Biochemist: The target is a Nudix hydrolase from Cyanobacteriota: MGKQRIRPIALGLIEHQGHVFVSQGNDSASGEVFYRFPGGGIDFGESSIDALKREFQEELQADLTNVEYLACLENIFTCHGKSGHELIQLFRCDFVDQGFYDVNKVYTLLEGKDKHNAIWIPIEQIRPEGLNLVPKTCHPYVHASWDKNAT

The starting design is an 84-residue minibinder: NKKVKEVQKAIEELYAAYVKGQRAIRQELAEKIEKAEKELGGEEQEKRIAELKEEASQKLQELEVAFIRIYNPLNNLEQEYKAQ

Backbone model:
């Protein structure tokens, strides 16, 4: 019987023209769509910045620049019917390759043999019944006007 | 001022259509799952339900890309009119 563990994760927040770069995913138990910042697990002995850069290379074949630490977030969730617990080292960053900055293009994100859409989503549409960026604890770092629809 | 209000109305109508589209896809999925549960059993039922969920997920992903592509020009136009 294995131990449940808190996973250390590094994620990259890239903003351009009021959009953030995210991967599309779905929960296989519900079929519902969600979005996440790209990144992944921090290996033993690896700094979170090095993990972030490695994951962007693996997933997007992309180099990063202007990397800035933002926060550590907690993410406690259920996906695919299983519980998860992450500590997320969130970074602001930019792509080196300007070819990633087309807000209307659908890019491919590789996760092992799986392929996912990676797209730019408009920050103003990250809201209830809108575009579902997870975890919600990252929303304050995305834009100051996130609560616009509550008024 | 008049142009800003016209674009804002278009954005509101787009958002309403997007929400309605999401609900329609989810409702269709629920109805098809219910039918599969009544008509199939065992492994065949499980396989059919998984196919239905994947199909709905693809439709939802396409709907969200389409929404973004229509929203972006409208939002840009709104910003331009507000600056006048």
């Amino acid at each position: 019987m294995g131990k449940q563990r808190i996973r250390p994760i590094a994620l990259g927040l890239i903003e351009h023209q009021g959009h953030v770069f995210v991967s599309q995913g779905n929960d296989s138990a519900s079929g519902e769509v969600f979005y996440r910042f790209p990144g992944g697990g921090i290996d033993f002995g690896e700094s979170s910045i090095d993990a972030l850069k490695r994951e962007f290379q693996e997933e997007l074949q992309a180099d990063l620049t202007n990397v800035e630490y933002l926060a550590c977030l907690e993410n406690i969730f259920t996906c695919h019917g299983k519980s998860g617990h992450e500590l997320i080292q969130l970074f602001r960053c930019d792509f080196v390759d300007q070819g990633f900055y087309d807000v209307n293009k659908v890019y491919t994100l590789l996760e092992g043999k799986d392929k996912h859409n990676a797209i730019w989503i408009p920050i103003e549409q990250i809201r209830p019944e809108g575009l579902n960026l997870v975890p919600k604890t990252c929303h304050p770092y995305v834009h100051a006007s996130w609560d616009k629809n509550a008024t | 001022n008049k142009k800003v209000k016209e674009v804002q109305k278009a954005i509101e109508e787009l958002y309403a259509a997007y929400v309605k589209g999401q609900r329609a896809i989810r409702q269709e999925l629920a109805e098809k799952i219910e039918k599969a549960e009544k008509e199939l059993g065992g492994e065949e039922q499980e396989k059919r339900i998984a196919e239905l969920k994947e199909e709905a997920s693809q439709k939802l992903q396409e709907l969200e890309v389409a929404f973004i592509r229509i929203y972006n020009p409208l939002n840009n136009l709104e910003q331009e009119y507000k600056a006048q």

Where does it sit?

Structural biologist: Two binder helices lie against the target's strands, loops and a helical stretch. The second helix makes most of the contacts, from the target's Ala29 loop across Tyr35 to Pro122 and Gln125, while the first reaches target Glu32 and Arg127. All structures and outcomes here are computed predictions, untested by experiment.

Biochemist: What do the binder swaps Arg26→Lys, Val65→Leu, Asn72→His and Gln79→Glu do together?

Structural biologist: Predicted binding is about the same, so the start remains the current lead. Lys26 keeps the salt bridge to target Glu32, Leu65 rests against target Ile119, and Glu79 makes no lasting contact. His72 stays against target His19, adding Val103 and a hydrogen bond to Asn104. Binder Ile68 loses target Pro122, however, so gains and losses may cancel.

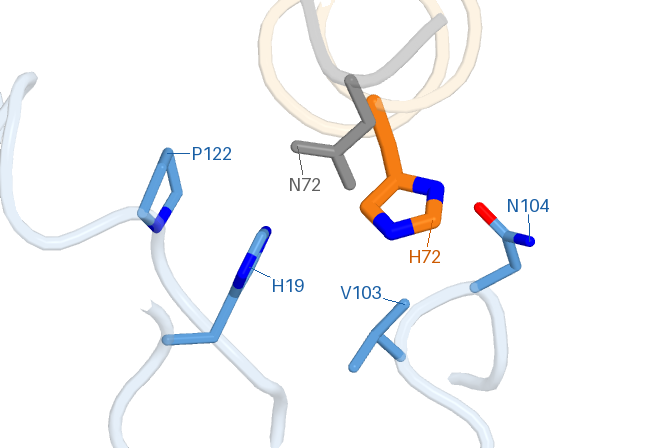
Asn72→His near target His19, Val103 and Asn104, with the old side chain gray, the new orange and target residues blue. Only one of the repeated predictions is pictured each time, with dashes for its possible hydrogen bonds; the description keeps to bonds found in a majority of the models.

Biochemist: What about Tyr15→Phe?

Structural biologist: This variant is a poorer predicted binder and is dropped. Tyr15, in the first helix, lies against target Arg127. Phenylalanine lacks only the hydroxyl, yet the variant cannot be placed reliably, leaving the cause unclear.

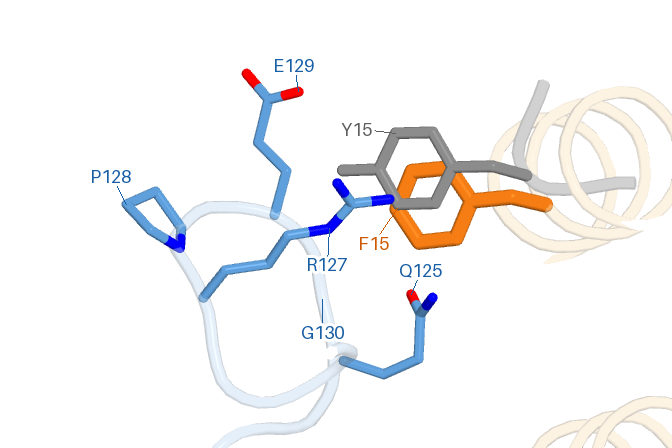
Tyr15→Phe beside target Arg127, Pro128 and Gly130.

Biochemist: And Arg23→Glu?

Structural biologist: That is expected to hurt. Arg23 has no lasting contact in the current lead, and the variant's placement is uncertain. Target Glu129 is nearby, so repulsion between negative charges is one possibility.

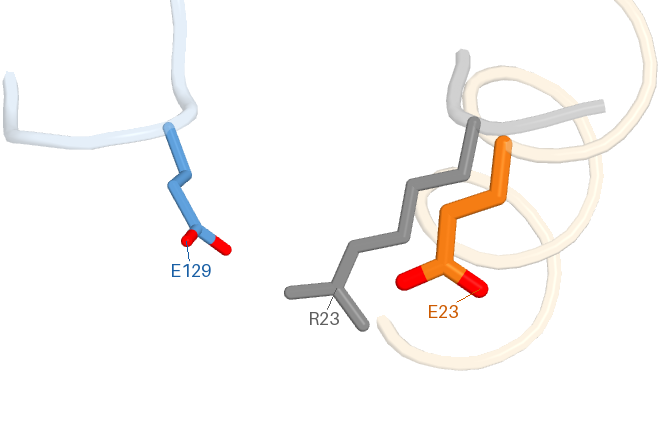
Arg23→Glu, overlaid on the earlier design's pose, near target Glu129.

Biochemist: How does Val19→Leu fare?

Structural biologist: Expected affinity hardly changes, and valine stays. It has no persistent partner, and the longer leucine only grazes target Glu129 from the first helix.

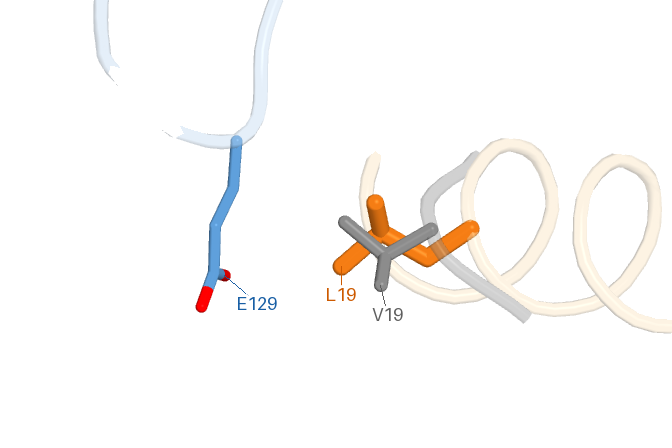
Val19→Leu beside target Glu129.

Biochemist: What about Gln61→Phe?

Structural biologist: It is expected to enhance affinity greatly, and this variant becomes the current lead. Gln61, midway along the second helix, touches target Gln24 and Val33 and hydrogen-bonds to Asn117. Phe61 nestles against target Gln24, Tyr35, Asn117 and Ile119. A broad nonpolar ring probably covers this strand surface well enough to outweigh the lost bond. Binder Tyr18 also gains a hydrogen bond to the target's Gly130 backbone, and binder Lys53 meets target Ser30 and Gly31.

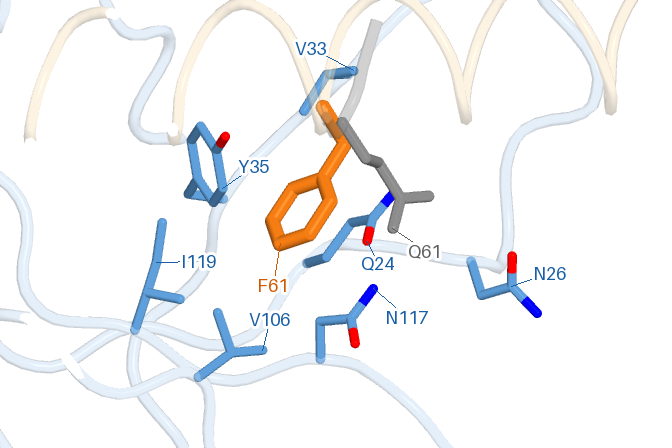
Gln61→Phe among target Gln24, Tyr35, Asn117 and Ile119.

Biochemist: And Leu29→Thr?

Structural biologist: Predicted binding is similar, so leucine stays. It only brushes target Ser30 and Gly31, and threonine makes no regular contact, suggesting this first-helix position contributes little.

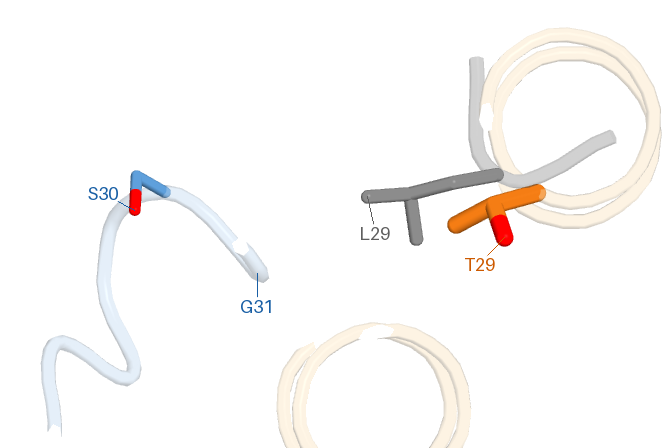
Leu29→Thr near target Ser30 and Gly31.

Biochemist: What does Glu64→Lys do?

Structural biologist: It is expected to reduce affinity sharply. Glu64, a turn from Phe61, hydrogen-bonds to target Tyr35 and lies against both it and Leu131. With lysine, no dependable binding arrangement emerges. A longer, positive side chain that cannot accept a hydrogen bond may fit poorly here.

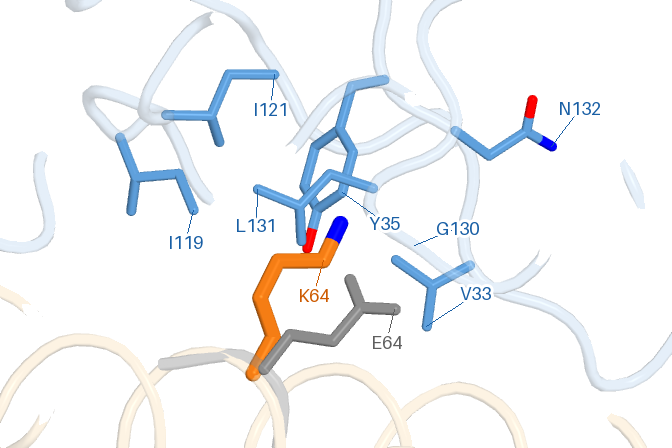
Glu64→Lys, overlaid on the earlier design's pose, near target Tyr35 and Leu131.

Biochemist: How about Tyr15→Phe, Glu54→Asn, Phe67→Tyr and Asn75→Lys together?

Structural biologist: That variant is a better predicted binder and becomes the current lead. Lys75 forms a salt bridge with target Glu124, which asparagine scarcely reaches. Tyr67 keeps the contact with target Gln125, and Asn54 gives up a faint one with target Asn26. Phe15 stays against target Arg127, trading a hydrogen bond to the Pro128 backbone for contact with Gly130. Binder Ser57 loses its backbone bond to target Gly31.

The salt bridge is a plausible contributor, but no swap can be credited alone. Notice that Tyr15→Phe, unfavorable by itself in the start, is carried forward in this company.

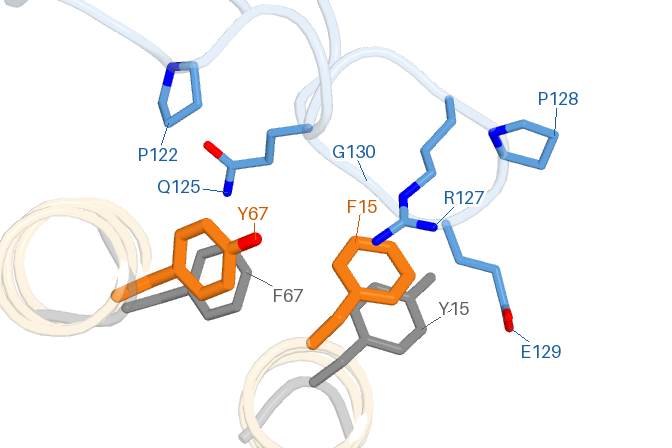
Tyr15→Phe and Phe67→Tyr near target Gln125, Arg127 and Gly130.

Biochemist: And Arg23→Leu, Leu60→Gly, Phe61→Leu and Val65→Ile?

Structural biologist: Together they are expected to hurt badly, and the variant has no trustworthy placement. In the current lead, Arg23 pairs with target Glu129, Leu60 touches target Val33, Phe61 covers the patch around target Tyr35, and Val65 skims target Val106. Losing the charge, shrinking the packing surface and putting flexible glycine in a helix could each contribute.

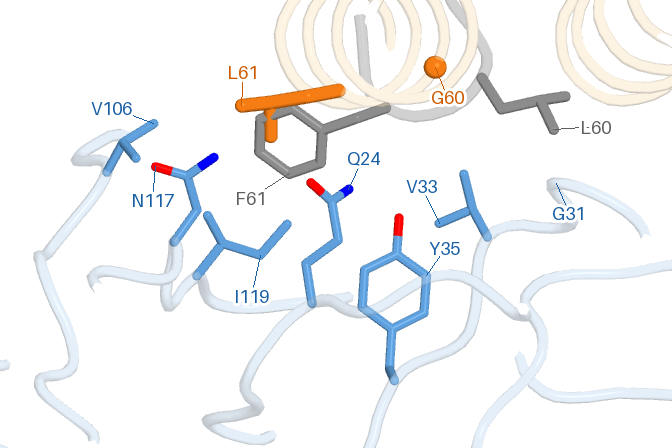
Phe61→Leu and Leu60→Gly near target Val33, Tyr35 and Ile119.

Biochemist: What about Arg26→Val?

Structural biologist: It gives a far poorer predicted binder. Arg26 lies along target Glu32 and forms a salt bridge with it, whereas valine holds no contact. Lysine keeps that bridge in the earlier combination, so reach and positive charge appear to matter.

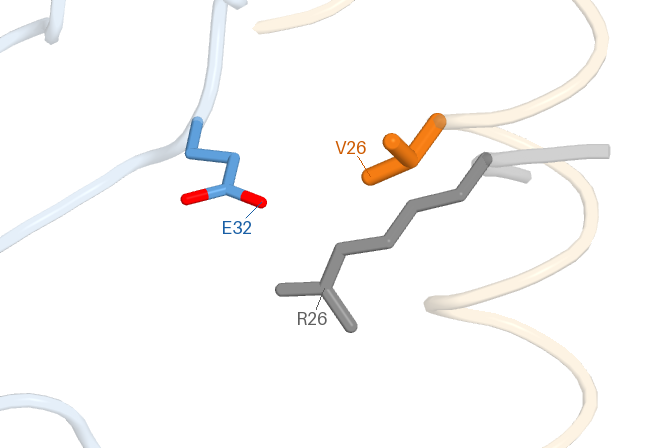
Arg26→Val beside target Glu32.

Biochemist: How does Tyr67→Arg fare?

Structural biologist: The swap is expected to reduce affinity. Arg67 keeps tyrosine's contact with target Gln125 and even adds a hydrogen bond. But binder Val19 and Arg23 both lose their hold on target Glu129, so a local gain may carry a greater cost on the other helix.

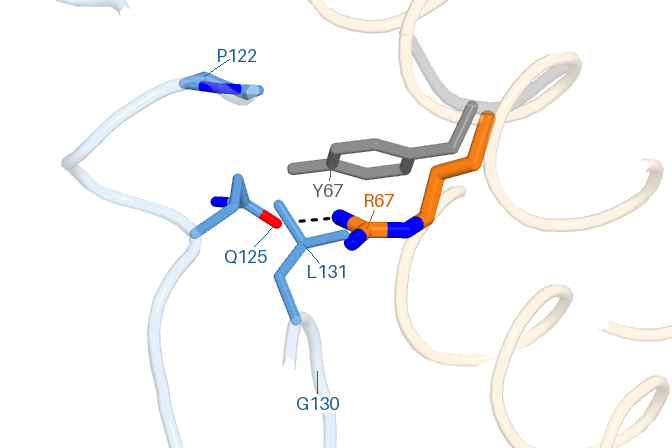
Tyr67→Arg near target Pro122 and Gln125.

Biochemist: What of Phe15→Asp, Tyr18→Gln, Arg23→Trp and Ile68→Thr?

Structural biologist: This is a much poorer predicted binder, with no reliable position on the target. It removes the rings lying against target Arg127 and Gly130 and the charge paired with Glu129. It also puts a smaller, polar residue where Ile68 meets target Ile121 and Pro122. These effects cannot be separated.

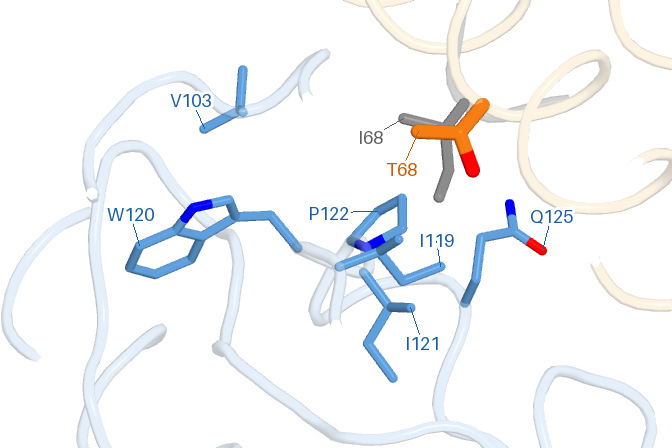
Ile68→Thr near target Ile121 and Pro122.

Biochemist: And Tyr18→Phe?

Structural biologist: That is expected to help, and the variant becomes the current lead. The ring stays against target Gly130 but loses its hydrogen bond to Gln125. Binder Ser57 regains its backbone bond to target Gly31, while binder Lys53 loses target Ser30. Perhaps the hydroxyl's bond does not repay the cost of taking it out of water, or the binder settles differently without it.

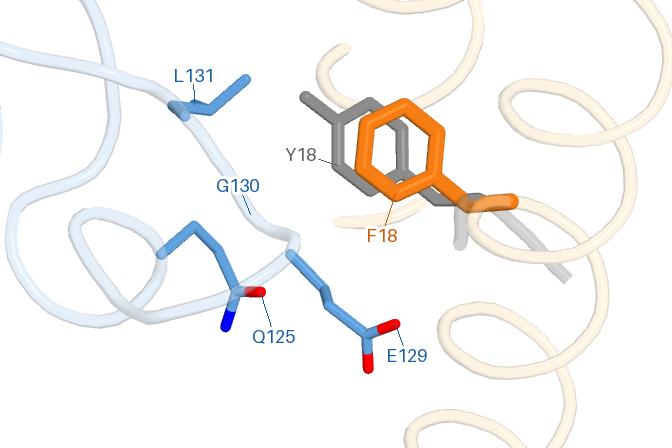
Tyr18→Phe near target Gln125, Gly130 and Leu131.

Biochemist: What does Tyr71→Trp do?

Structural biologist: Expected affinity is about the same, so tyrosine stays. Both rings lie against target Pro122 and Gln125. Tryptophan gives up hydrogen bonds to target Glu124 and Gln125 for packing against Glu124, apparently an even trade.

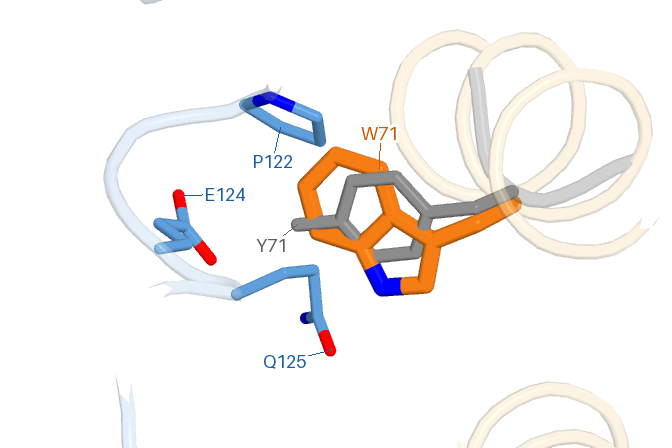
Tyr71→Trp beside target Pro122, Glu124 and Gln125.

Biochemist: How about Glu64→Gln?

Structural biologist: It is expected neither to help nor to hurt, and glutamate stays. Glutamine still touches target Leu131 but hydrogen-bonds to Gln125 instead of Tyr35. Other contacts shift too: binder Phe61 loses target Tyr35, for example, while binder Phe18 gains target Leu131. The negative charge thus seems dispensable, although lysine is poorly tolerated.

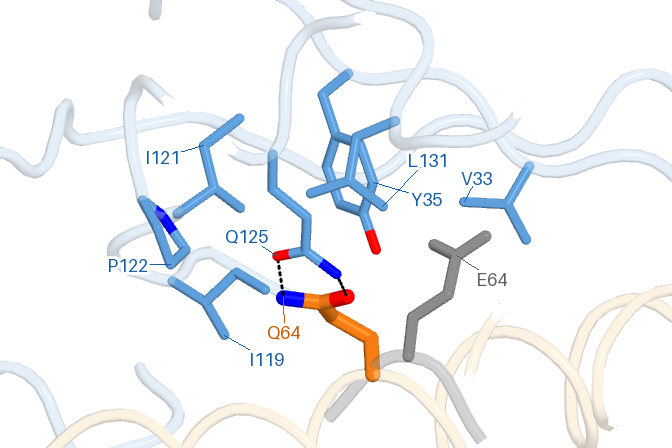
Glu64→Gln among target Tyr35, Gln125 and Leu131.

Biochemist: And Lys53→Tyr, Ser57→Asn, Phe61→Tyr and Glu64→Val?

Structural biologist: The set is expected to reduce affinity greatly. Tyr53 spreads over target Ser28 to Gly31 but loses the bond to Ala29. Asn57 bonds to the target backbone at Asp27 instead of Gly31. Tyr61 leaves target Asn117 and Ile119 and bonds to the backbone at Gly25 and Phe34. Val64 touches target Tyr35 without a hydrogen bond, and binder Arg69 releases target Asn104. The new contacts apparently fail to replace the old, though no single swap can be blamed.

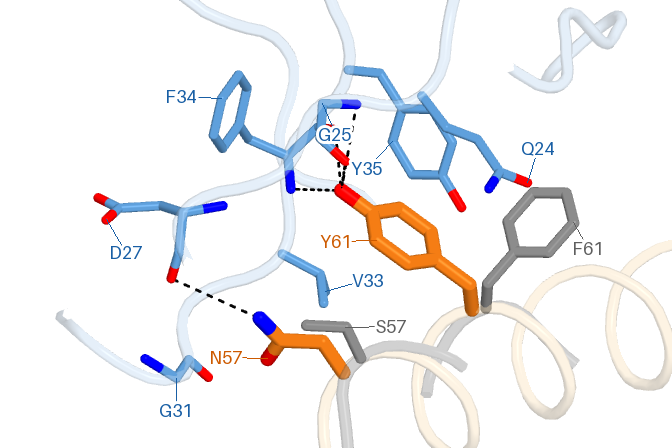
Phe61→Tyr and Ser57→Asn near target Gly25, Asp27, Phe34 and Tyr35.

Biochemist: What about Ile68→Tyr?

Structural biologist: It is expected to hurt severely. Ile68 fits against nonpolar target Ile121, Pro122 and Leu131. The variant cannot be positioned with confidence, but tyrosine is plausibly too bulky for that space.

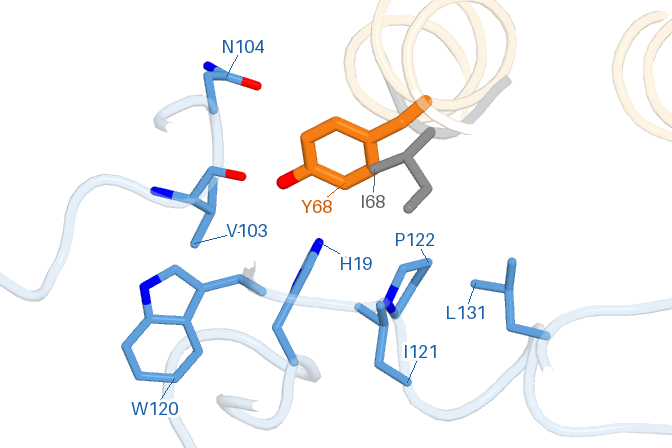
Ile68→Tyr, overlaid on the earlier design's pose, near target Ile121, Pro122 and Leu131.

Biochemist: And Lys53→Arg?

Structural biologist: The variant is a comparable predicted binder, so lysine stays. Both residues hydrogen-bond to the target's Ala29 backbone and touch Ala29 and Gly31. Arginine adds target Ser30 without evident benefit.

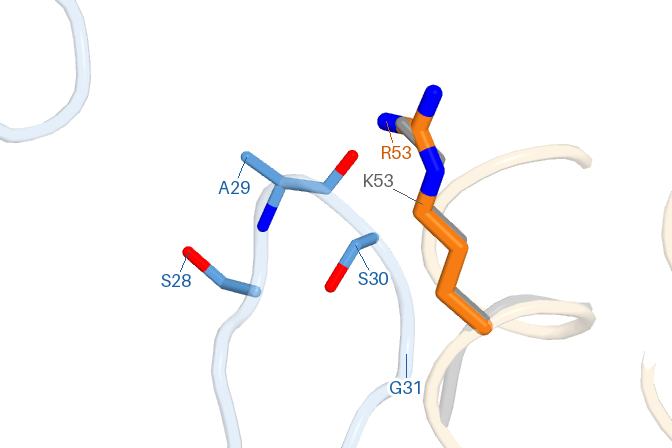
Lys53→Arg beside target Ala29, Ser30 and Gly31.

Biochemist: How do Lys2→Glu, Lys53→Arg, Arg69→Gln and Tyr71→Trp fare together?

Structural biologist: Predicted affinity is essentially unchanged, and the current lead stands. Position 2 has no regular partner either way, while Arg53 and Trp71 behave as they do singly. Gln69 preserves arginine's hydrogen bond to the target's Asn104 backbone, suggesting that this contact needs no charge.

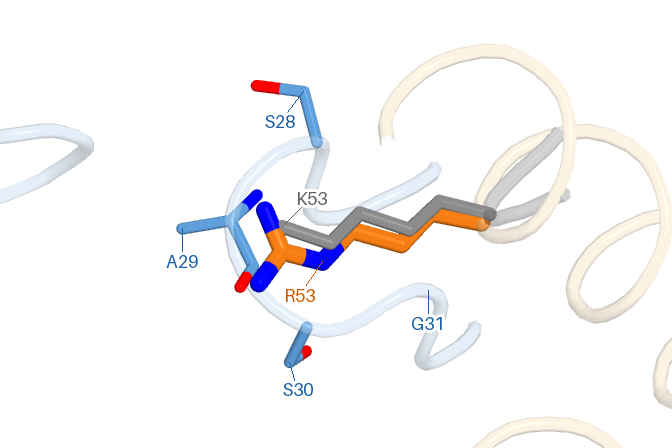
Lys53→Arg in the combined variant, beside target Ser28 to Gly31.

Biochemist: Which design is best overall?

Structural biologist: The one carrying Tyr15→Phe, Tyr18→Phe, Glu54→Asn, Gln61→Phe, Phe67→Tyr and Asn75→Lys. It is a far better predicted binder than the start, with a confidently modelled interface.

Its sequence is: NKKVKEVQKAIEELFAAFVKGQRAIRQELAEKIEKAEKELGGEEQEKRIAELKNEASQKLFELEVAYIRIYNPLKNLEQEYKAQ

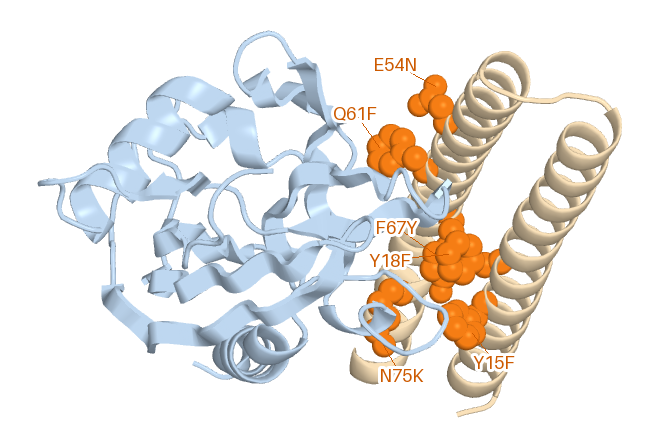
The final complex, with the target pale blue, the binder pale orange and side chains differing from the start as orange spheres.

Biochemist: So what does this target want from a binder?

Structural biologist: On the second helix, the predictions favor phenylalanine at 61 over target Tyr35 and Ile119, isoleucine at 68 against target Ile121 and Pro122, and a hydrogen-bonding glutamate or glutamine at 64. Aromatic rings at 67 and 71 suit target Gln125. Lysine at 75 pairs with target Glu124, though its benefit is not isolated.

On the first helix, they favor phenylalanine at 18 against target Gly130, and long positive side chains at 26 and probably 23, facing target Glu32 and Glu129 respectively. A ring at 15 covers target Arg127, with the choice of ring possibly depending on context.

Positions 19, 29, 53 and 69 tolerate the modest swaps tried. The predictions argue against lysine at 64, tyrosine at 68, arginine at 67, an acid at 23 and a short nonpolar residue at 26.